Target, a late competence development ComFB family protein from Tepidibacter (possibly one domain of it): MNELKNYMEDLVDIHLNKLLEEYKDVCKCNRCILDIKAMALNNLKPRYGVTQRGNLFIRIDESTNESNVKIISEIIKAIEKVSKNPHGGDE

Starting antibody Fv: VH: EVQLQQSGVELVRAGSSVKMSCKASGYTITNYRINWVKQRPGQGLEWIGYNDPGTGSTAYNEKFKGKTTLTVDKSSSTAYMQLRSLTSEDSAVYFCARRAPGRSPRSFDYWGQGTTLTVSS VL: DIQMTQIPSSLSASLGDRVSISCRASQDISDLLNWYQQKPDGTIKLLIYFASKLISGVPSRFSGSGSGTDYSLTISNLEQEDIATYFCQQGLQYPITFGGGTKLEIK

In silico complex, binder last:
């Protein structure tokens, strides 16, 4: 079975988990985490690939410093914005 | 309020070691990283590293690995920096600084008053 | 490492003047820039974070602007208490790096 997957979601997850160790005052409830991820992803270029039967995976190039720097910067910006109105405060 | 009180002036001989302190008050120290910064006259500010009292982790600027050891005593809310094998290049003012709460981009919102170190030959 | 270059290294201005200090990063830092004031007695305080957001209690005559690699701190209506050295600092990645500082004097 083939599935379409945006691997930027995985990259954001990896970097966010590392940053949350440093960002101790940030609310880590499910809504806040999803809000942070959504906001960061909406400012990043998606990295779509197609999975195929078995464990084959279309790899993205994770080795460039510039790519990781942009991901980290968008996550930090998202943390700042969500922390102003935590828990989806617009509801 | 939040205060970082640093130990006093240090006059030491080249080749020796020194350990300076930074006592935190007015907040829960396990919630914030403590950073150390060096300032030589005319050379601006250099980041040395941090302690994370909550996780126990420590990170160092590569330039200061082998030169410095950063520790914290949670029971006294005091962070320490030890400098070893002192040379004249180590003469500077050393600051401790608190990593600001989670919304900031790794800013330092409270600073100690600085400890002046003079290394004599 | 991200290098931070401040210009000028020193600045002399009159009371009431408007002055600007330039800070350039060696790569795009996406507004993750902080500004500090160091008074003549050596005390340091944070003025601005995220390039343009003032810390509570900082006078509104201070403002920050810029994007990408180029940022500035502006002080309008200069006052005697603004005598200080000003530093920019990137918050994007470790090691944390600072600009070389700008010493502001009143002539």
């Amino acid at each position: 079975m083939n599935e379409l997957k945006n691997y930027m979601e995985d990259l954001v997850d990896i970097h966010l988990n590392k940053l949350l160790e440093e960002y101790k005052d940030v609310c880590k409830c499910n809504r806040c985490i999803l809000d942070i991820k959504a906001m960061a992803l909406n400012n990043l270029k998606p990295r779509y690939g197609v999975t195929q039967r078995g464990n084959l995976f279309i790899r993205i190039d994770e080795s460039t410093n510039e790519s990781n720097v942009k991901i980290i910067s968008e996550i930090i910006k998202a943390i700042e914005k969500v922390s102003k109105n935590p828990h989806g405060g617009d509801e | 309020e939040v205060q970082l009180q640093q130990s006093g002036v240090e006059l030491v001989r080249a080749g020796s070691s020194v350990k300076m302190s930074c006592k935190a008050s007015g907040y829960t120290i396990t919630n914030y990283r403590i950073n150390w910064v060096k300032q030589r006259p005319g050379q601006g500010l250099e980041w040395i590293g941090y302690n994370d009292p909550g996780t126990g982790s420590t990170a160092y600027n590569e330039k200061f690995k082998g030169k410095t050891t950063l520790t914290v005593d949670k029971s006294s809310s005091t962070a320490y920096m030890q400098l070893r094998s002192l040379t004249s290049e180590d003469s500077a003012v050393y600051f401790c600084a608190r990593r600001a709460p989670g919304r900031s981009p790794r800013s330092f919102d409270y600073w100690g008053q600085g400890t002046t170190l003079t290394v004599s030959s | 490492d991200i290098q931070m270059t401040q210009i000028p290294s020193s600045l002399s201005a009159s009371l009431g003047d408007r002055v600007s200090i330039s800070c350039r990063a060696s790569q795009d830092i996406s507004d993750l820039l902080n500004w500090y004031q160091q008074k003549p007695d050596g005390t340091i305080k944070l003025l601005i974070y995220f390039a343009s957001k003032l810390i509570s209690g900082v006078p509104s005559r201070f403002s920050g602007s810029g994007s990408g690699t180029d940022y500035s701190l502006t002080i309008s209506n200069l006052e005697q208490e603004d005598i200080a050295t000003y530093f920019c600092q990137q918050g994007l990645q470790y090691p944390i790096t600072f600009g070389g500082g700008t010493k502001l004097e009143i002539k």

The site spans two stretches of the target. One runs from the helical Glu22 into a loop bearing Tyr23, Lys24 and Asp25. The other is a helix face that includes Val69, Ile72, Ser73, Ile76, Lys77 and Glu80.

Nothing here was measured, and all structures and effects on binding come from a predictive model. Antibody residues are marked VH or VL and numbered sequentially along each chain, while unmarked residues belong to the target. Each variant is compared with the template, the best design up to that point.

What happens with tyrosine in place of VH Arg33, a CDR-H1 residue that lies against Glu22 and forms a salt bridge with it?

Predicted binding is unchanged, so the starting design remains the template. The ring still rests on Glu22, although the salt bridge is gone and VH Arg106 no longer packs there. Other arginines also pair with Glu22, which may make this charge dispensable.

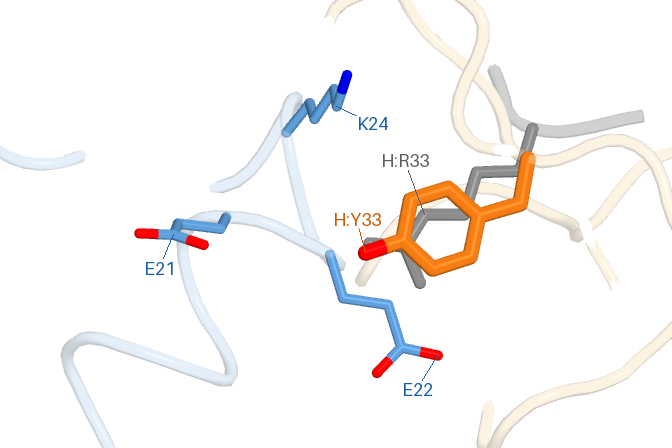
Tyrosine in place of VH Arg33 near Glu21, Glu22 and Lys24, with the old side chain gray, the new one orange and target residues blue. Dashes in these pictures mark polar contacts in a single prediction; only those that persist from model to model count as bonds in the text.

In CDR-H3, VH Arg103 leans on Glu80 and Ser83. How does a variant with glycine in its place fare?

The substitution is predicted to boost binding greatly, and this variant becomes the template. Glycine only grazes Tyr23, Ile76, Ile79 and Glu80, but contacts shift elsewhere. VL Ser30 gains a hydrogen bond to Ser73, VL Tyr49 gains one to Glu80, and VL Asp31 forms a salt bridge with Lys77. VH Arg99 loses its hydrogen bond to Tyr23, and VL Leu92 leaves Ser73. Removing a long side chain probably lets VL settle better against the helix.

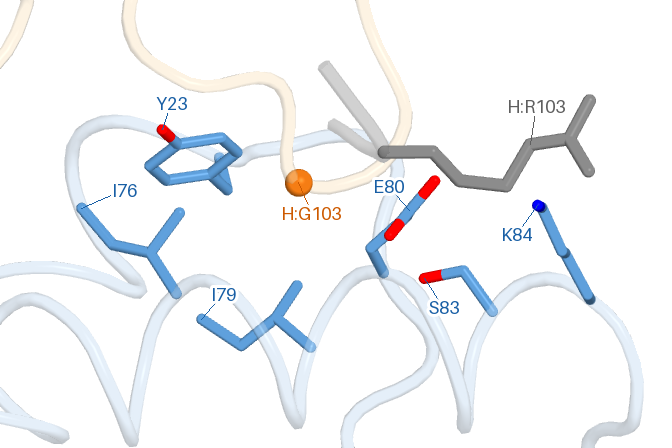
Glycine in place of VH Arg103, with Tyr23, Ile76, Ile79, Glu80 and Ser83.

VH Gly103 now sits at the edge of contact with Tyr23, Ile76, Ile79 and Glu80. What does leucine in its place do?

Predicted binding is sharply reduced, and glycine stays. The model cannot place this variant on the target with confidence. Since both arginine and leucine trail glycine, the loop may need a very small residue here, or glycine's backbone freedom, despite the hydrophobic neighbors.

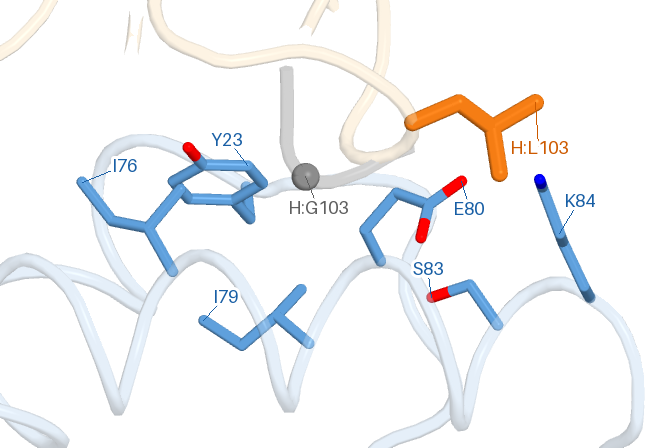
Leucine in place of VH Gly103, with Tyr23, Ile76, Ile79 and Glu80.

What about serine in place of VH Gly54, which just brushes Lys24 from CDR-H2?

The prediction holds steady, and the template is kept. Serine adds a hydrogen bond to Lys24, but such a bond may do little more than replace one to water.

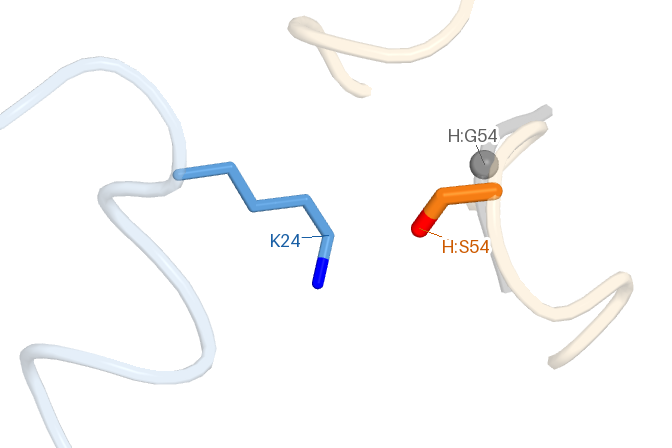
Serine in place of VH Gly54, beside Lys24.

VL Leu32, in CDR-L1, rests against Ser73 and Ile76. What follows from tyrosine in its place?

This is predicted to diminish binding severely, so leucine is retained. No reliable docking emerges, leaving no new contacts to inspect. The larger, rigid ring may not fit the space against the helix.

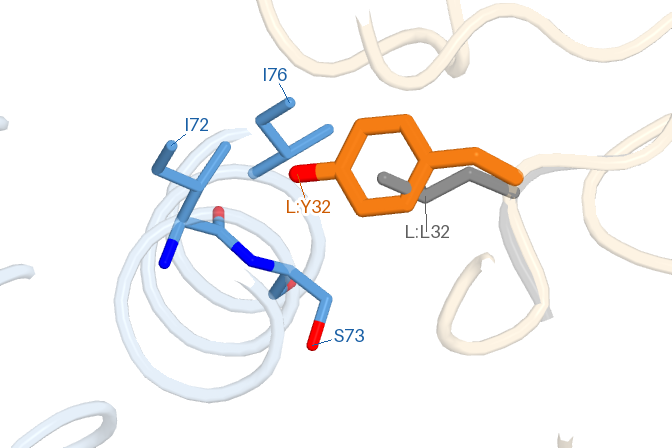
Tyrosine in place of VL Leu32, overlaid on the earlier design's pose, with Ile72, Ser73 and Ile76.

How does the model respond to methionine in place of VL Leu92, the CDR-L3 residue touching Val69?

It predicts much the same binding, and the template stands. Methionine keeps Val69 and reaches Ile72, while VH Arg99 regains its hydrogen bond to Tyr23. Either nonpolar side chain seems adequate for this patch.

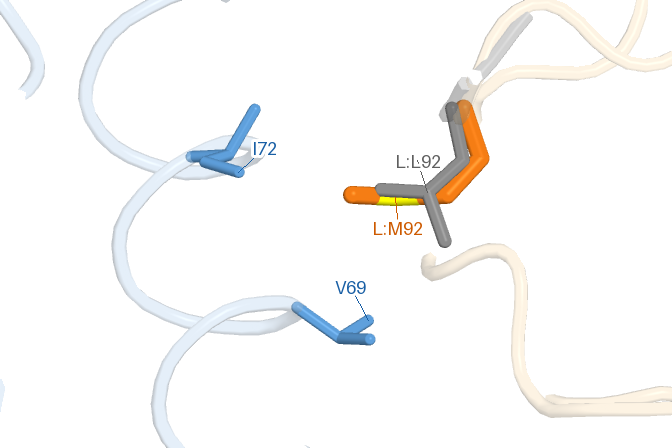
Methionine in place of VL Leu92, with Val69 and Ile72.

Also in CDR-L3, VL Tyr94 lies against Glu22 and hydrogen-bonds to it. What is the effect of asparagine in its place?

Predicted binding is essentially unaltered, and the substitution is set aside. The shorter asparagine makes no lasting contact with the target, which suggests that the tyrosine adds little while VH also holds Glu22.

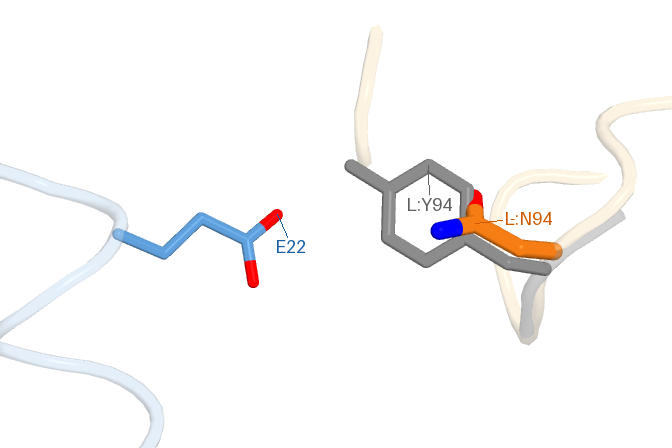
Asparagine in place of VL Tyr94, near Glu22.

What if phenylalanine is put in place of VH Arg33, with its packing and salt bridge at Glu22?

Binding is predicted to stay level, so arginine remains. Like tyrosine, phenylalanine lies on Glu22 without pairing charges, and VH Asp52 now packs against Lys24. Neither a charge nor a hydroxyl appears necessary at this position.

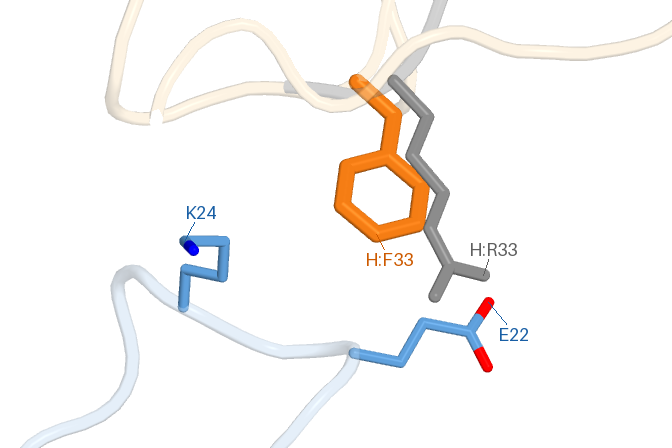
Phenylalanine in place of VH Arg33, with Glu22 and Lys24.

VH Asn31, in CDR-H1, makes only glancing contact with Lys24. How does tryptophan in its place compare?

The two are about equal in predicted binding, and the template is left alone. Tryptophan settles against Asp25, and VH Arg99 hydrogen-bonds to the backbone of Glu22. A charged loop probably offers a large ring little hydrophobic surface to bury.

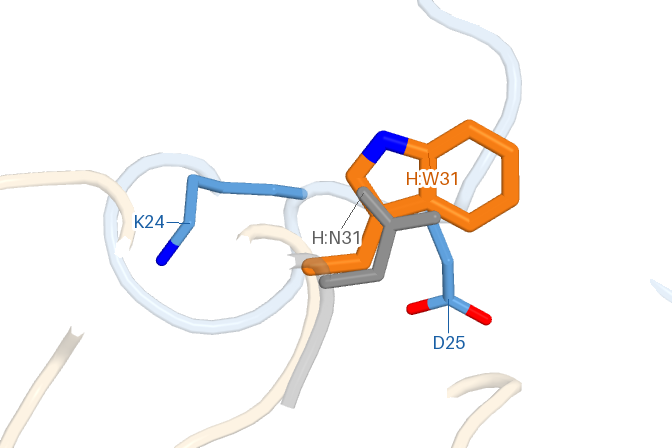
Tryptophan in place of VH Asn31, with Lys24 and Asp25.

What comes of asparagine in place of VL Leu32, the residue lying on Ser73 and Ile76?

Predicted binding is heavily reduced, and leucine stays. Asparagine scarcely reaches either residue, and a restored hydrogen bond from VH Arg99 to Tyr23 does not compensate. Taken with tyrosine, this suggests that the spot needs both leucine's moderate size and its nonpolar surface.

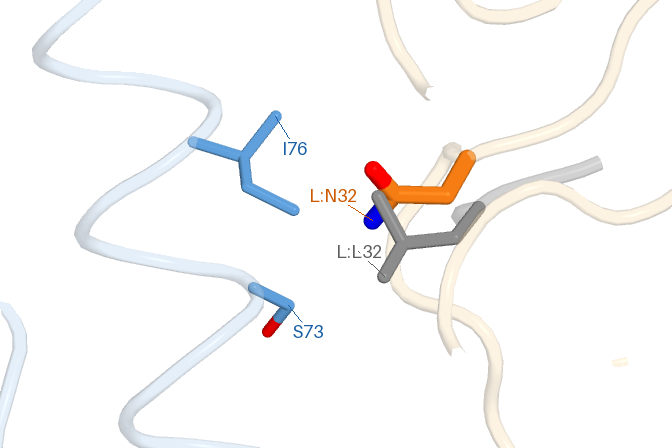
Asparagine in place of VL Leu32, with Ser73 and Ile76.

How does a variant fare with lysine in place of VH Arg33, which both packs and pairs with Glu22?

No real change in binding is predicted, and the template carries on. Lysine preserves the salt bridge but loses the packing, the reverse of the aromatic variants. The position appears to tolerate either kind of contact.

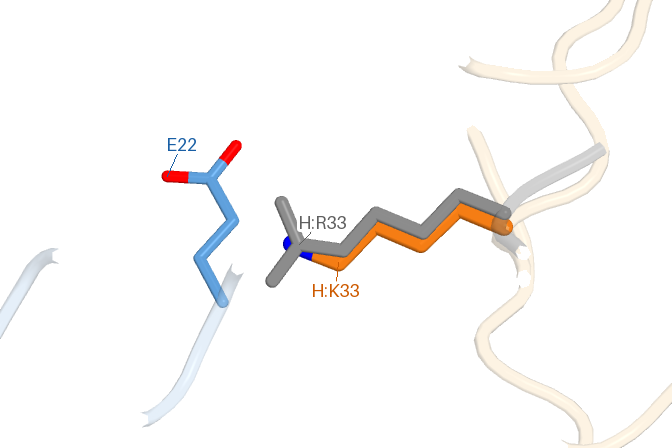
Lysine in place of VH Arg33, beside Glu22.

VH Asp109, at the base of CDR-H3, has no consistent contact with the target. What results from alanine in its place?

Predicted binding is improved, and this variant becomes the template. Alanine makes no steady contact either, but VH Arg99 lets go of Glu22 and forms a salt bridge with Asp25. VH Tyr32 gains a hydrogen bond to Asp25, and VL Leu92 now touches Ile72. The effect seems indirect: removing the negative charge may reshape the loop or free VH Arg99 to turn toward Asp25.

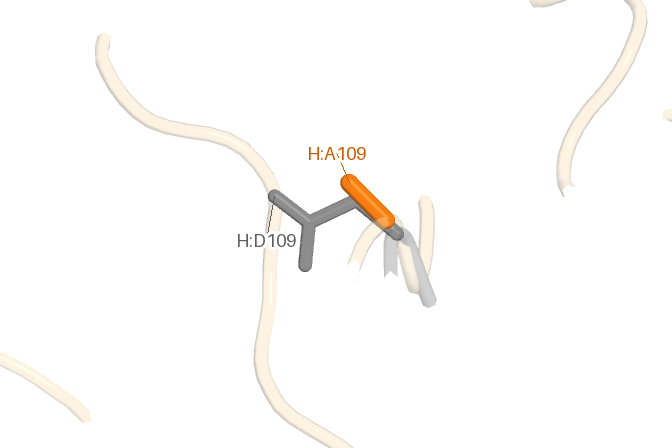
Alanine in place of VH Asp109, with no target residue close enough to be drawn.

In this template, VH Asn31 skims Glu22, Lys24 and Asp25. What does lysine in its place bring?

Predicted binding is unchanged, so asparagine is kept. The lysine lies along Lys24 and forms no salt bridge with either acid. As with tryptophan, added contact brings no gain, perhaps because the position is at the rim of the interface.

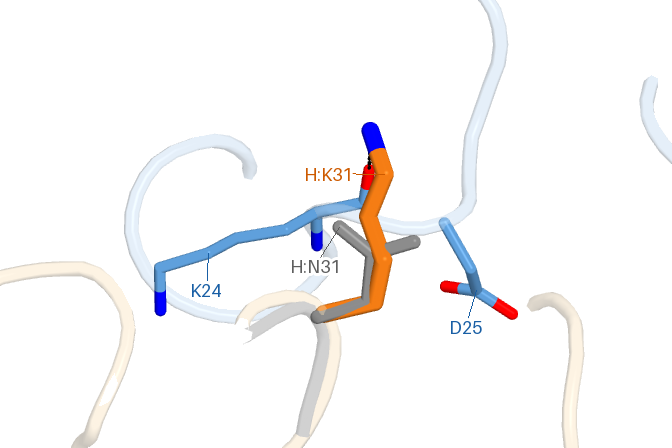
Lysine in place of VH Asn31, with Lys24 and Asp25.

Next door, VH Tyr32 sits against Asp25 and hydrogen-bonds to it. What happens with phenylalanine in its place?

The variant matches the template in predicted binding and is not adopted. The hydrogen bond disappears, but the ring stays on Asp25, and VH Asn31 now packs there too. The hydroxyl therefore seems unlikely to account for the gain seen with VH Ala109.

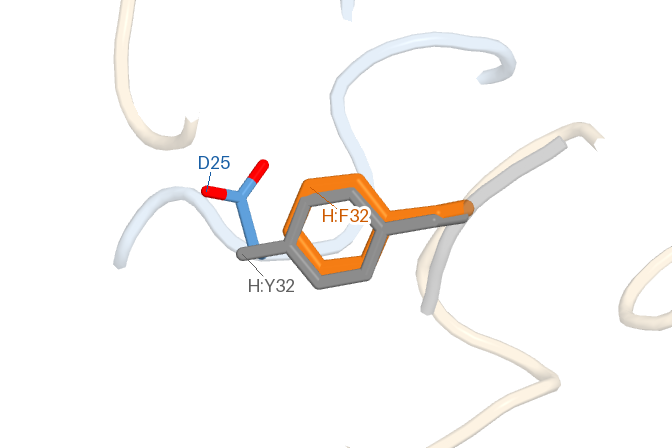
Phenylalanine in place of VH Tyr32, beside Asp25.

VL Lys53, in CDR-L2, forms a salt bridge with Glu80. How does arginine in its place perform?

Predicted binding stays about the same, and lysine is retained. Arginine makes the same salt bridge, while VH Arg106 packs against Glu22 again. Either positive side chain appears to serve.

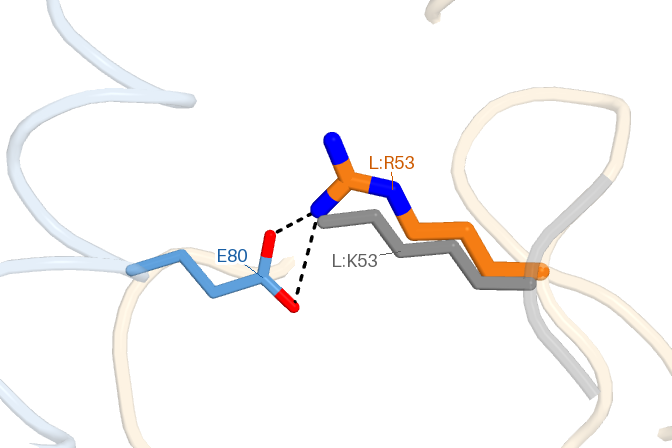
Arginine in place of VL Lys53, beside Glu80.

The best design overall has glycine in place of VH Arg103 and alanine in place of VH Asp109. Its predicted binding is greatly improved over the start, although the modelled interface is only moderately confident.

Final design: VH: EVQLQQSGVELVRAGSSVKMSCKASGYTITNYRINWVKQRPGQGLEWIGYNDPGTGSTAYNEKFKGKTTLTVDKSSSTAYMQLRSLTSEDSAVYFCARRAPGGSPRSFAYWGQGTTLTVSS VL: DIQMTQIPSSLSASLGDRVSISCRASQDISDLLNWYQQKPDGTIKLLIYFASKLISGVPSRFSGSGSGTDYSLTISNLEQEDIATYFCQQGLQYPITFGGGTKLEIK

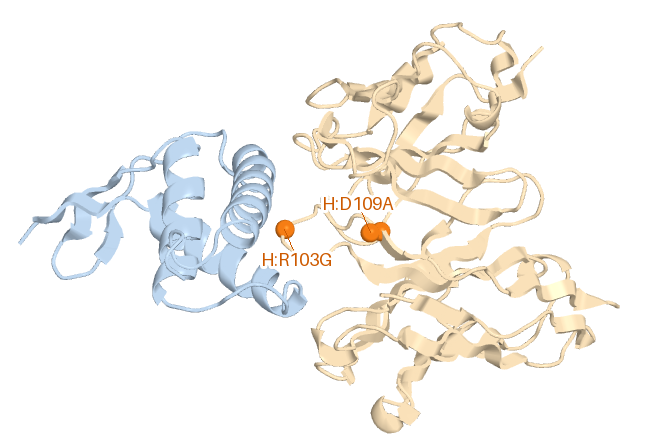
The final complex, with the target pale blue, the antibody pale orange and the side chains that differ from the start as orange spheres.

For this target, the predictions favor a close fit to the helix face. They call for glycine at VH 103 and a medium-sized nonpolar side chain, leucine among those tried, at VL 32. Leucine or methionine at VL 92 covers Val69 and Ile72, and lysine or arginine at VL 53 pairs with Glu80. VL Phe50 on Ile76, Lys77 and Glu80, VL Asp31 at Lys77, VL Ser30 at Ser73 and VL Tyr49 at Glu80 complete this face, though none was varied.

On the loop side, the predictions favor alanine over aspartate at VH 109, which goes with VH Arg99 pairing with Asp25. Either tyrosine or phenylalanine suits VH 32. The salt bridges from VH Asp52 to Lys24 and from VH Arg106 to Glu22 are present but untested, while VH 31, VH 33, VH 54 and VL 94 accept the substitutions tried without predicted gain. The choices to avoid are bulky side chains at VH 103, a large ring or a small polar residue at VL 32, and a return to aspartate at VH 109.